Interviewer: The target is the thiamine-binding protein from Oceanidesulfovibrio: MSVILNISIFPLDKGENLGEYVARAMNVIKASGLPYVMGPMGTAIEGASVQEVLELAARCYAELEPDCERVYMMMNVDARKGRTEGLRTKVESVQAKMAGGTA

The starting nanobody, numbered sequentially along its chain, is: QVQLQESGGGTVQPGGSLKLSCSAAPEPHVIVWGMGWFRQAPGQEREFVAGIRILLGTTYYADSVKGRFTISRDNAMNAVYLQMNSVKAEDTAVYYCAAAVTLRSRRSASDYAYWGQGTQVTVSS

Here is the predicted structure of the unmutated complex.
């Protein structure tokens, strides 16, 4: 079972100074031990169950809650039975189709 | 690194109750995602007893203790407890507290990176 969570989380009460808060959430994701890919619009994470990735998202919020008055969190979840290493294989599958044989 | 300290072991009669405690002291930037209790009787492999997800409080039990034992937590104290009710002679073992520092903690001892020294529970008449 492969479950991919894409998450973007940041406070709404800190104006434009978001970098340190995003970094705190990213440190939670890193500490989870789950594979992840950080991007400019969010971070993709792969877990073994929907419950697992949602627990990670909840912990990201808990990291910010003590000193943030309002937090915005966007999440997309893709769960697929029989998939392994979905973060890598999804990207590689599309890239292979884009290349169309470069020879 | 996580330091773990168990307490509450002792001797209890069959059908009685006992409460075990475990406190965790993680180093800064170390997140404890789950904690669990394992037990080991002489000549036996270490056996999963109960586990808890620290943030959401989801609990898991070995079939042999389900309905009799309850795991709980106190996140303010970084502590977990094992309430052992209706104990049986087969519950006699050294009970170990364990901590998972990755999100993927389950019922296997290999999912847990840090262990306490253990506390003896003896069920005897």
């Amino acid at each position: 079972m492969s479950v991919i969570l894409n998450i973007s989380i940041f406070p709404l009460d800190k104006g434009e100074n978001l970098g340190e808060y995003v970094a705190r959430a990213m440190n939670v994701i890193k500490a989870s031990g789950l594979p992840y890919v950080m991007g400019p619009m969010g971070t993709a994470i792969e877990g073994a169950s929907v419950q697992e990735v949602l627990e990670l998202a909840a912990r990201c919020y808990a990291e910010l809650e003590p000193d943030c008055e309002r937090v915005y969190m966007m999440m997309n979840v893709d769960a697929r039975k029989g998939r392994t290493e979905g973060l890598r294989t999804k990207v590689e599958s599309v890239q292979a189709k884009m290349a169309g044989g470069t020879a | 690194q996580v330091q773990l300290q168990e307490s509450g072991g002792g001797t209890v009669q069959p059908g009685g109750s006992l409460k075990l405690s475990c406190s965790a002291a993680p180093e800064p930037h170390v997140i404890v995602w789950g904690m669990g209790w394992f037990r080991q009787a002489p000549g036996q492999e270490r056996e999963f007893v109960a586990g808890i997800r620290i943030l959401l409080g989801t609990t898991y039990y070995a079939d042999s203790v389900k309905g009799r034992f309850t795991i709980s937590r106190d996140n303010a104290m970084n502590a977990v407890y094992l309430q052992m009710n209706s104990v049986k002679a087969e519950d006699t073992a050294v009970y170990y507290c364990a901590a998972a520092v990755t999100l993927r903690s389950r019922r296997s001892a290999s999912d847990y990176a840090y262990w306490g020294q253990g506390t003896q529970v003896t069920v005897s008449s």

Designer: All structures and binding effects here are a prediction model's presumably sensible guesses, not measurements.

Interviewer: The first design is L56K/L103Y. What do those leucines touch?

Designer: Both meet target Glu55. Binder Leu103 also rests against target Ser32, Leu34 and Glu52, sharing a backbone hydrogen bond with Ser32. The pair is predicted to be strongly deleterious. No reliable complex emerges, and this design alone cannot separate the two substitutions.

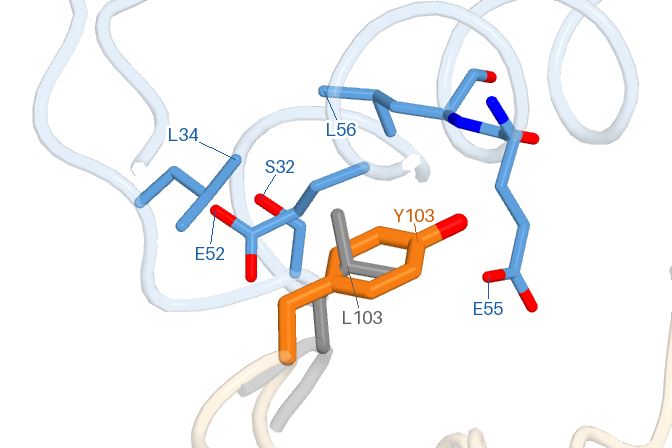
L103Y overlaid on the earlier pose, with the old side chain gray, the new orange, and target residues including Ser32, Leu34 and Glu55 blue. Only one of the repeated predictions is pictured each time, with dashes for its possible hydrogen bonds; a bond that most other predictions lack is treated as absent in the text.

Interviewer: What about L103H alone?

Designer: It replaces the same leucine, lodged between target Leu34 and Glu55, and is expected to give a far weaker binder. The nanobody has no dependable placement, perhaps because a polar ring fits poorly where an aliphatic side chain sat.

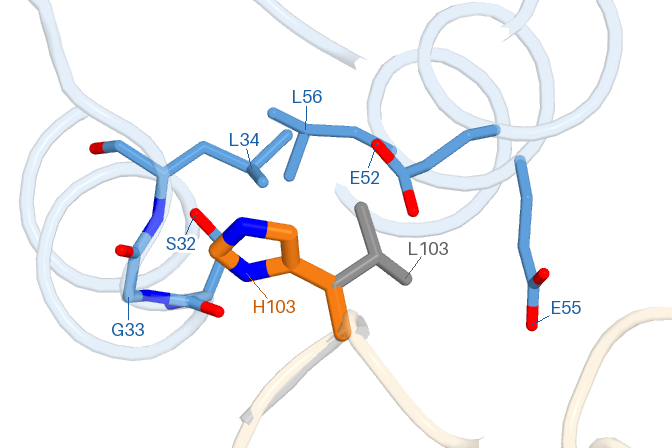
L103H overlaid on the earlier pose, near target Ser32, Leu34, Glu52 and Glu55.

Interviewer: And L103Y by itself?

Designer: Binder Leu56 stays, so only the leucine beside target Ser32 and Leu34 changes. This is predicted to diminish binding sharply. The docking is again uncertain, so tyrosine, probably too bulky here, suffices to account for the first result. The effect of L56K remains unknown.

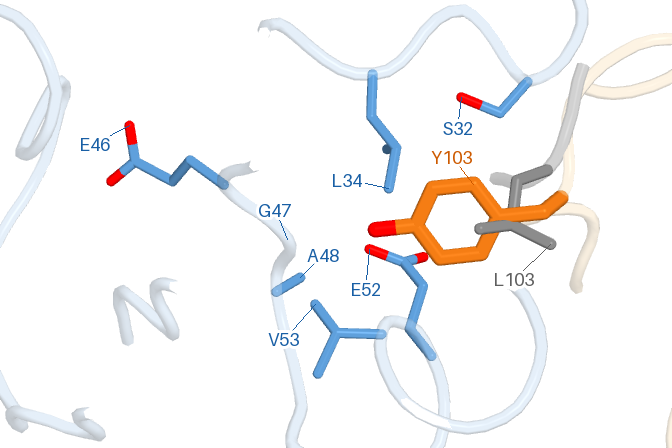
L103Y overlaid on the earlier pose, near target Ser32, Leu34, Ala48 and Glu52.

Interviewer: How does I31F fare in CDR1?

Designer: Binder Ile31 lies against Val28 and Ala31 on a target helix. The variant is predicted to bind much more weakly, with no trustworthy contacts to examine. Phenylalanine is also hydrophobic, which suggests a problem of size or shape.

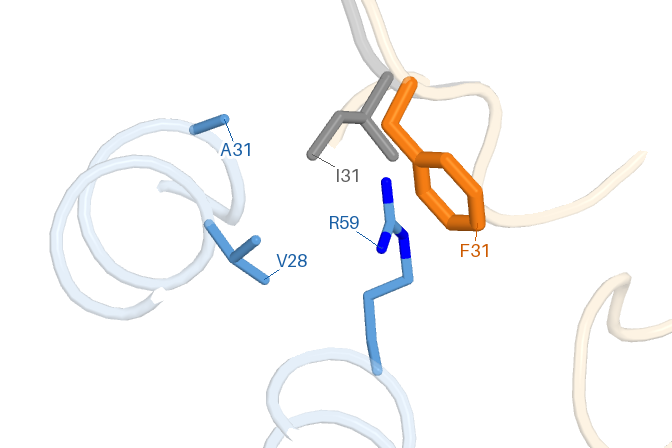
I31F beside target Val28, Ala31 and Arg59.

Interviewer: What does L55M do in CDR2?

Designer: Binder Leu55 leans on target Ala58 and Arg59. The substitution is predicted to be neutral, so the starting nanobody remains the incumbent. Methionine keeps both contacts, apparently serving as an equivalent hydrophobic side chain.

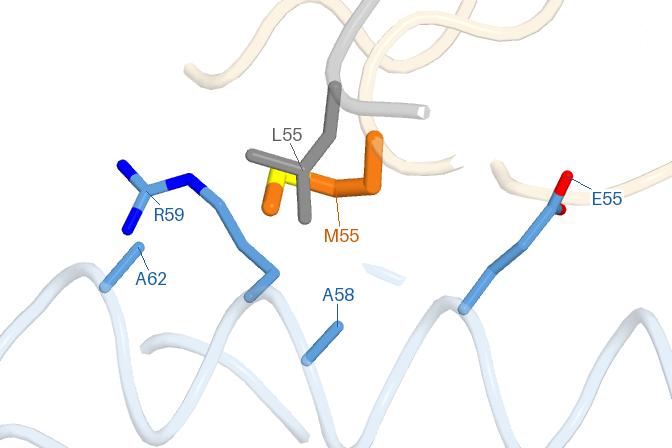
L55M beside target Glu55, Ala58, Arg59 and Ala62.

Interviewer: What happens with L103K?

Designer: The leucine's target neighbors include hydrophobic Leu34 and acidic Glu52 and Glu55. Lysine is predicted to be highly deleterious. No credible binding mode appears despite the nearby negative charges. Glutamates have hydrocarbon stems as well as charged tips, and this position may depend on nonpolar packing against them.

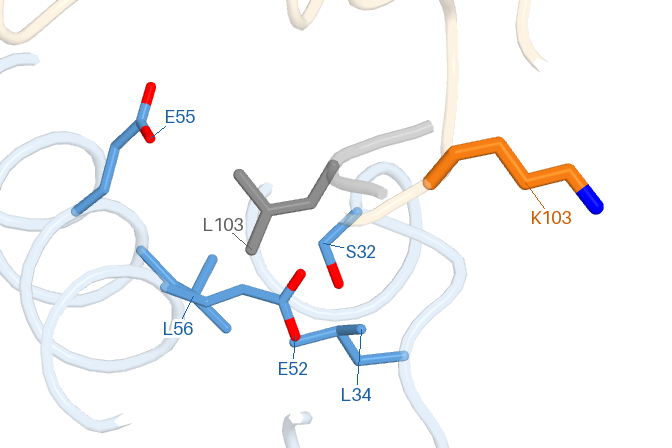
L103K overlaid on the earlier pose, near target Leu34, Glu52 and Glu55.

Interviewer: And L55T?

Designer: This again replaces the leucine on target Ala58 and Arg59. It is predicted to boost binding, and the design becomes the incumbent. Binder Thr55 retains both contacts and adds target Glu55. Unlike leucine or methionine, threonine is short and carries a hydroxyl, which may let the loop settle against this partly polar helix.

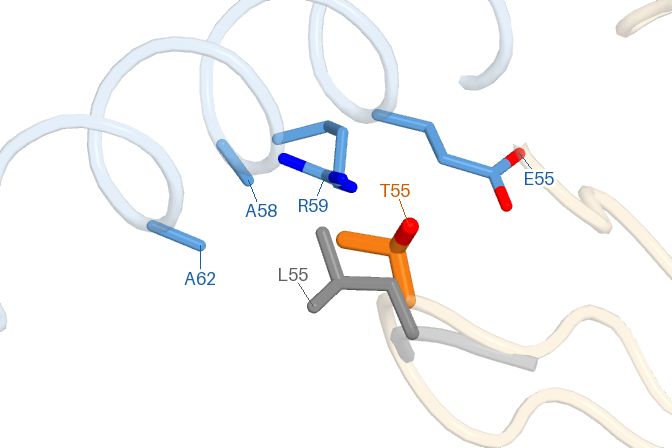
L55T beside target Glu55, Ala58, Arg59 and Ala62.

Interviewer: On that background, what does V101Y do?

Designer: Binder Val101, in CDR3, only grazes target Ala31. The design is expected to be a much weaker binder and cannot be placed reliably. Losing so slight a contact hardly explains that; the large ring might disturb the loop's shape.

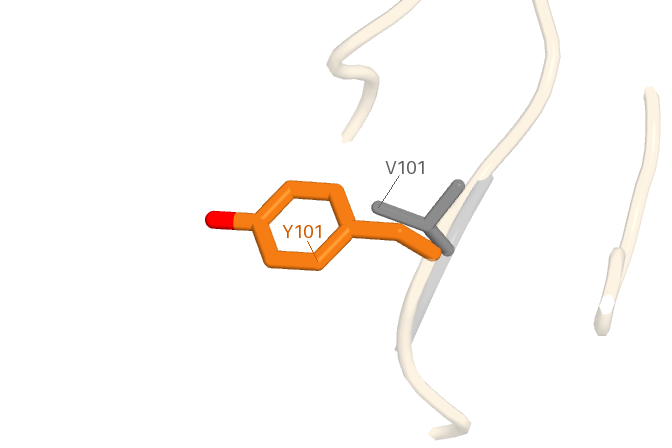
V101Y, with no target residue close enough to be drawn.

Interviewer: What about W33Y?

Designer: Binder Trp33, in CDR1, spans target Val28, Ala31, Ser32, Leu56 and Arg59, and hydrogen bonds to the Ala31 backbone. Tyrosine is predicted to diminish binding greatly. No convincing complex results. The indole's hydrogen bond is necessarily gone, and the new hydroxyl may point into a nonpolar patch.

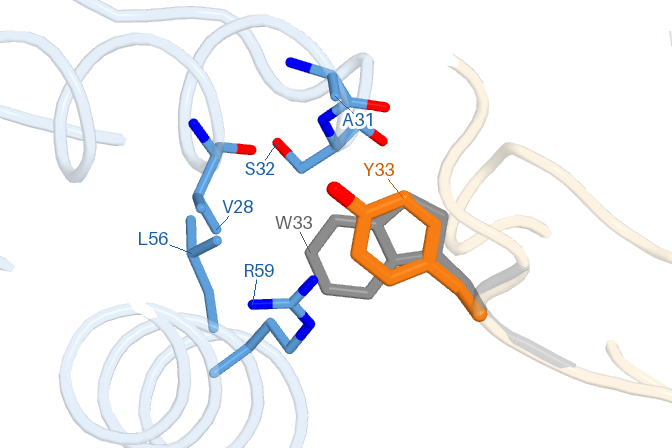
W33Y overlaid on the earlier pose, near target Val28, Ala31, Leu56 and Arg59.

Interviewer: How does I31L/V101K compare with the incumbent?

Designer: Binder Ile31 contacts target Val28 and Ala31, while binder Val101 just brushes the latter. This design is predicted to bind more weakly. Leucine and lysine reproduce those contacts, so the contacts leave the decline unexplained, and either substitution could be responsible.

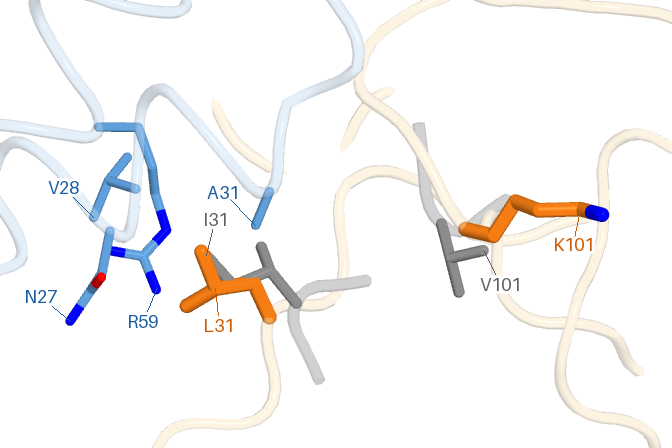
I31L/V101K with target Asn27, Val28, Ala31 and Arg59.

Interviewer: And I31Q alone?

Designer: It removes the isoleucine covering target Val28 and Ala31, and is predicted to be severely deleterious. The binding geometry becomes uncertain. A polar amide probably suits these nonpolar neighbors poorly, and together with I31F, this suggests that both hydrophobicity and shape matter.

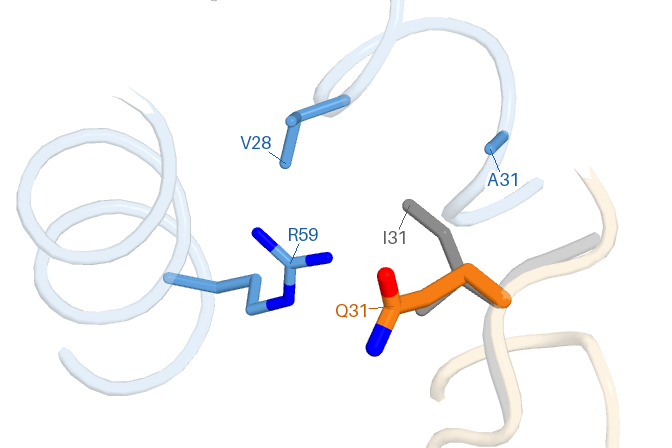
I31Q overlaid on the earlier pose, near target Val28, Ala31 and Arg59.

Interviewer: What comes of W33Q?

Designer: The tryptophan bridges two target helices, from Val28 and Ala31 across to Leu56 and Arg59. With glutamine, the nanobody is expected to be a far weaker binder. It has no well-defined position on the target, plausibly because an amide cannot replace a broad aromatic surface.

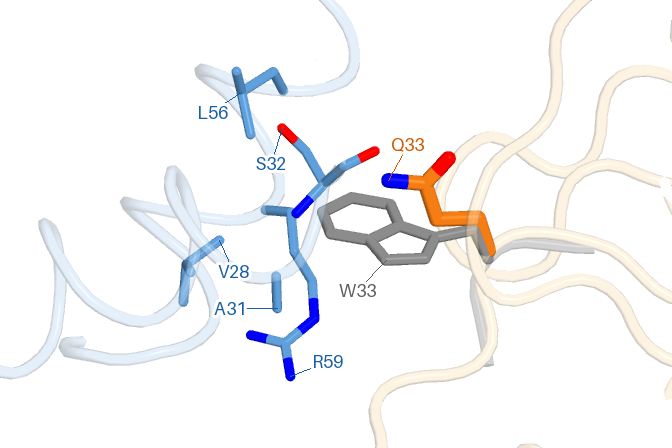
W33Q overlaid on the earlier pose, near target Val28, Ala31, Leu56 and Arg59.

Interviewer: And W33F?

Designer: This replaces the same bridging tryptophan, with its hydrogen bond to target Ala31. The design is predicted to bind more tightly and becomes the incumbent, keeping L55T. Binder Phe33 touches only target Val28, Ala31 and Ser32, without that bond.

Other contacts shift too. Binder Arg53 gains packing with target Glu52, the backbone of binder Ile54 hydrogen bonds to target Glu55, and binder Leu56 reaches target Leu54. Binder Ile31 loses target Ala31, and binder Thr55 loses target Arg59. The smaller ring may let CDR2 seat better. The indole's bond thus looks dispensable, pointing to the hydroxyl as tyrosine's problem.

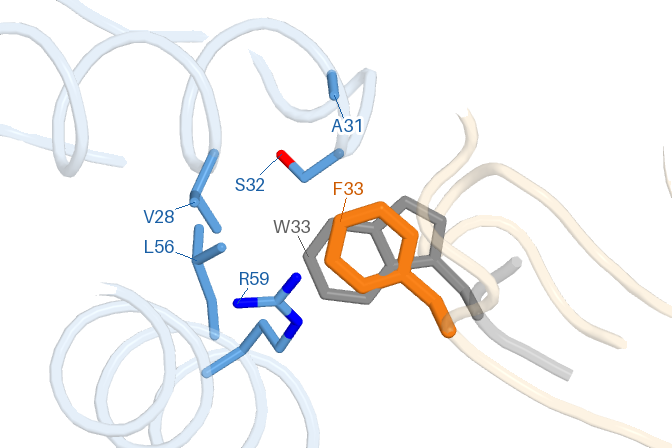
W33F beside target Val28, Ala31, Ser32, Leu56 and Arg59.

Interviewer: What does R53Y do?

Designer: Binder Arg53, in CDR2, now lies along target Glu52 and Glu55, forming a salt bridge with Glu52. The substitution is predicted to be beneficial and joins the incumbent. Binder Tyr53 contacts both glutamates and adds target Gln51, which binder Thr58 now meets as well. Broader packing along the helix seems to outweigh the lost charge pair.

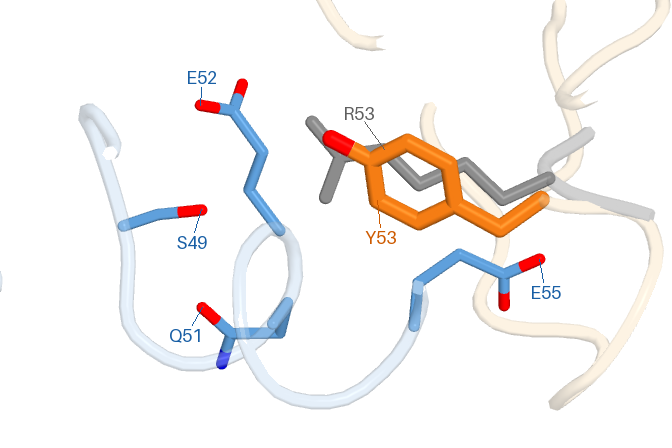
R53Y beside target Ser49, Gln51, Glu52 and Glu55.

Interviewer: How about V101T/L103E?

Designer: Binder Val101 skims target Ala31. Binder Leu103 now sits among target Ser32, Leu34, Glu55 and Leu56, keeping its backbone bond to Ser32. The pair is predicted to diminish binding drastically, leaving no reliable docking. Glutamate in a hydrophobic site bordered by acids is the likelier culprit, although V101T may contribute.

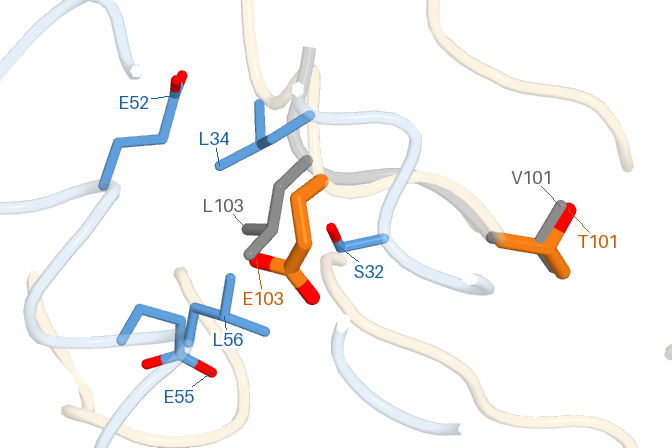
V101T/L103E overlaid on the earlier pose, near target Ser32, Leu34, Glu52 and Glu55.

Interviewer: What happens with G34A/T102K?

Designer: Binder Gly34, in CDR1, has no consistent target contact, and binder Thr102, in CDR3, rests on target Ser32. This design is expected to be a stronger binder and takes over as the incumbent. Binder Lys102 keeps that contact and adds a hydrogen bond to the backbone of target Ala31, while binder Ala34 gains no lasting contact. The new bond may help, or alanine may stiffen its loop, but neither substitution can be credited alone.

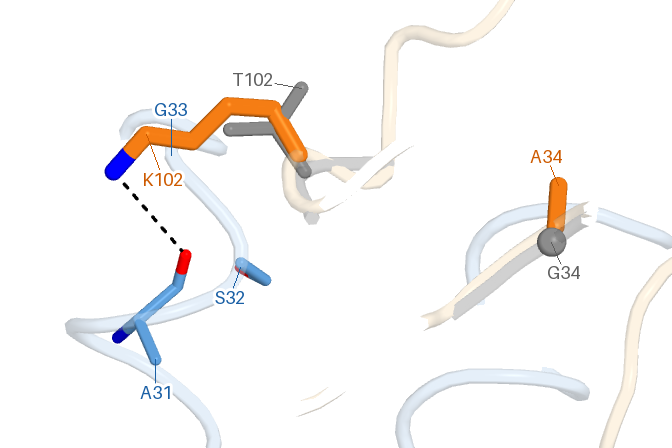
G34A/T102K with target Ala31, Ser32 and Gly33.

Interviewer: And Y53L/R104K?

Designer: Binder Tyr53 covers target Gln51, Glu52 and Glu55, and binder Arg104, in CDR3, leans on target Leu34. Binding is predicted to be about unchanged, so the incumbent stays. Binder Leu53 retains only target Glu55, and binder Lys104 scarcely reaches target Leu34 and Glu52. Meanwhile, binder Phe33 gains target Leu56, and binder Leu103 loses its packing against target Ser32. These mostly thinner contacts do not explain the even result.

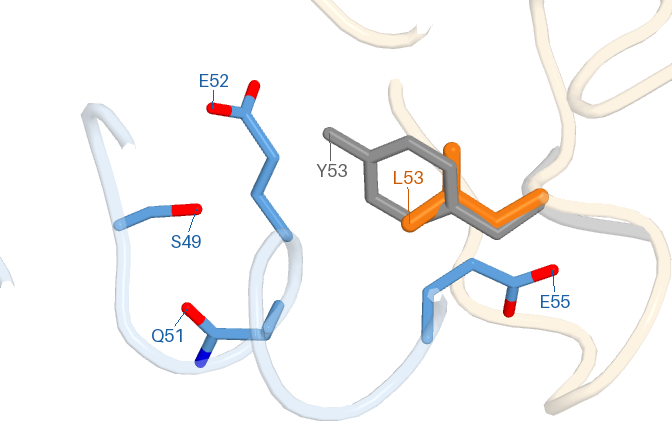
Y53L beside target Ser49, Gln51, Glu52 and Glu55.

Interviewer: What about T59A?

Designer: Binder Thr59, in CDR2, makes no persistent contact with the target. The substitution is predicted to be neutral and is not kept. Alanine makes none either, so this side chain probably matters little to the interface.

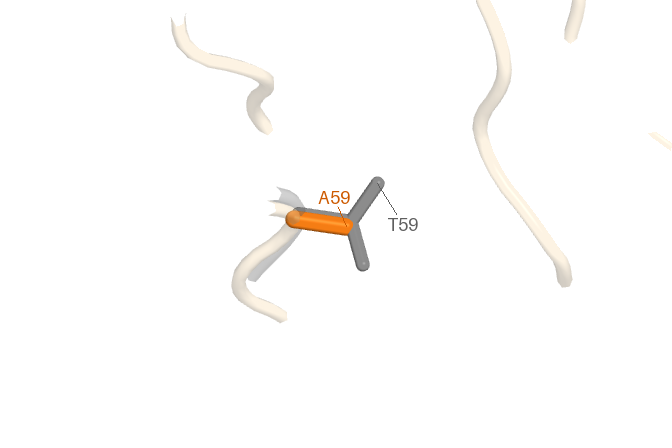
T59A, with no target residue close enough to be drawn.

Interviewer: Which design comes out best overall?

Designer: The one carrying W33F/G34A/R53Y/L55T/T102K. It has a confidently modelled interface and is predicted to bind far more tightly than the starting nanobody.

Its sequence is: QVQLQESGGGTVQPGGSLKLSCSAAPEPHVIVFAMGWFRQAPGQEREFVAGIYITLGTTYYADSVKGRFTISRDNAMNAVYLQMNSVKAEDTAVYYCAAAVKLRSRRSASDYAYWGQGTQVTVSS

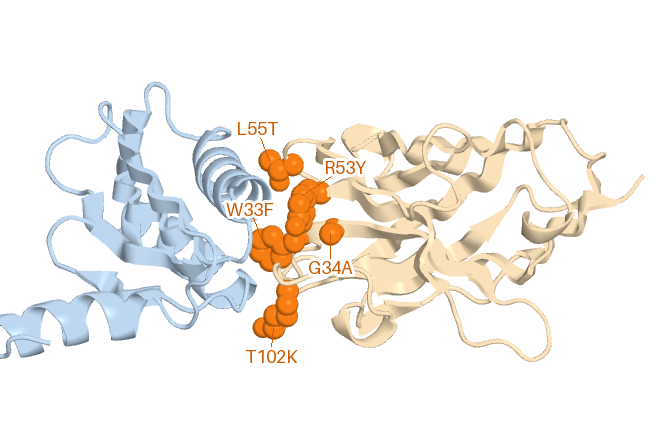
The whole final complex, with the target pale blue, the binder pale orange, and side chains that differ from the start as orange spheres.

Interviewer: What does this target want from a binder?

Designer: The predictions favor closely fitted hydrophobic side chains at binder positions 31, 33 and 103. In the final design, Ile31 meets target Val28 and Arg59, and Phe33 covers those two plus target Ala31 and Ser32. Binder Leu103 nestles among target Leu34, Glu52, Glu55 and Leu56, its backbone bonded to that of Ser32.

Around this core, they favor CDR2 lying along the helix that bears target Glu55. Binder Thr55 hydrogen bonds to that glutamate, as does the binder backbone from Ile54 through Leu56. Tyrosine is preferred to arginine at binder position 53, although leucine is tolerated alongside R104K. Binder Ala34 and Lys102 are favored as a pair.

In the binder, the predictions argue against tyrosine, histidine, lysine and probably glutamate at 103, phenylalanine or glutamine at 31, tyrosine or glutamine at 33, and tyrosine at 101. Despite the site's glutamates, shape and hydrogen bonding appear to count for more than matching their charge.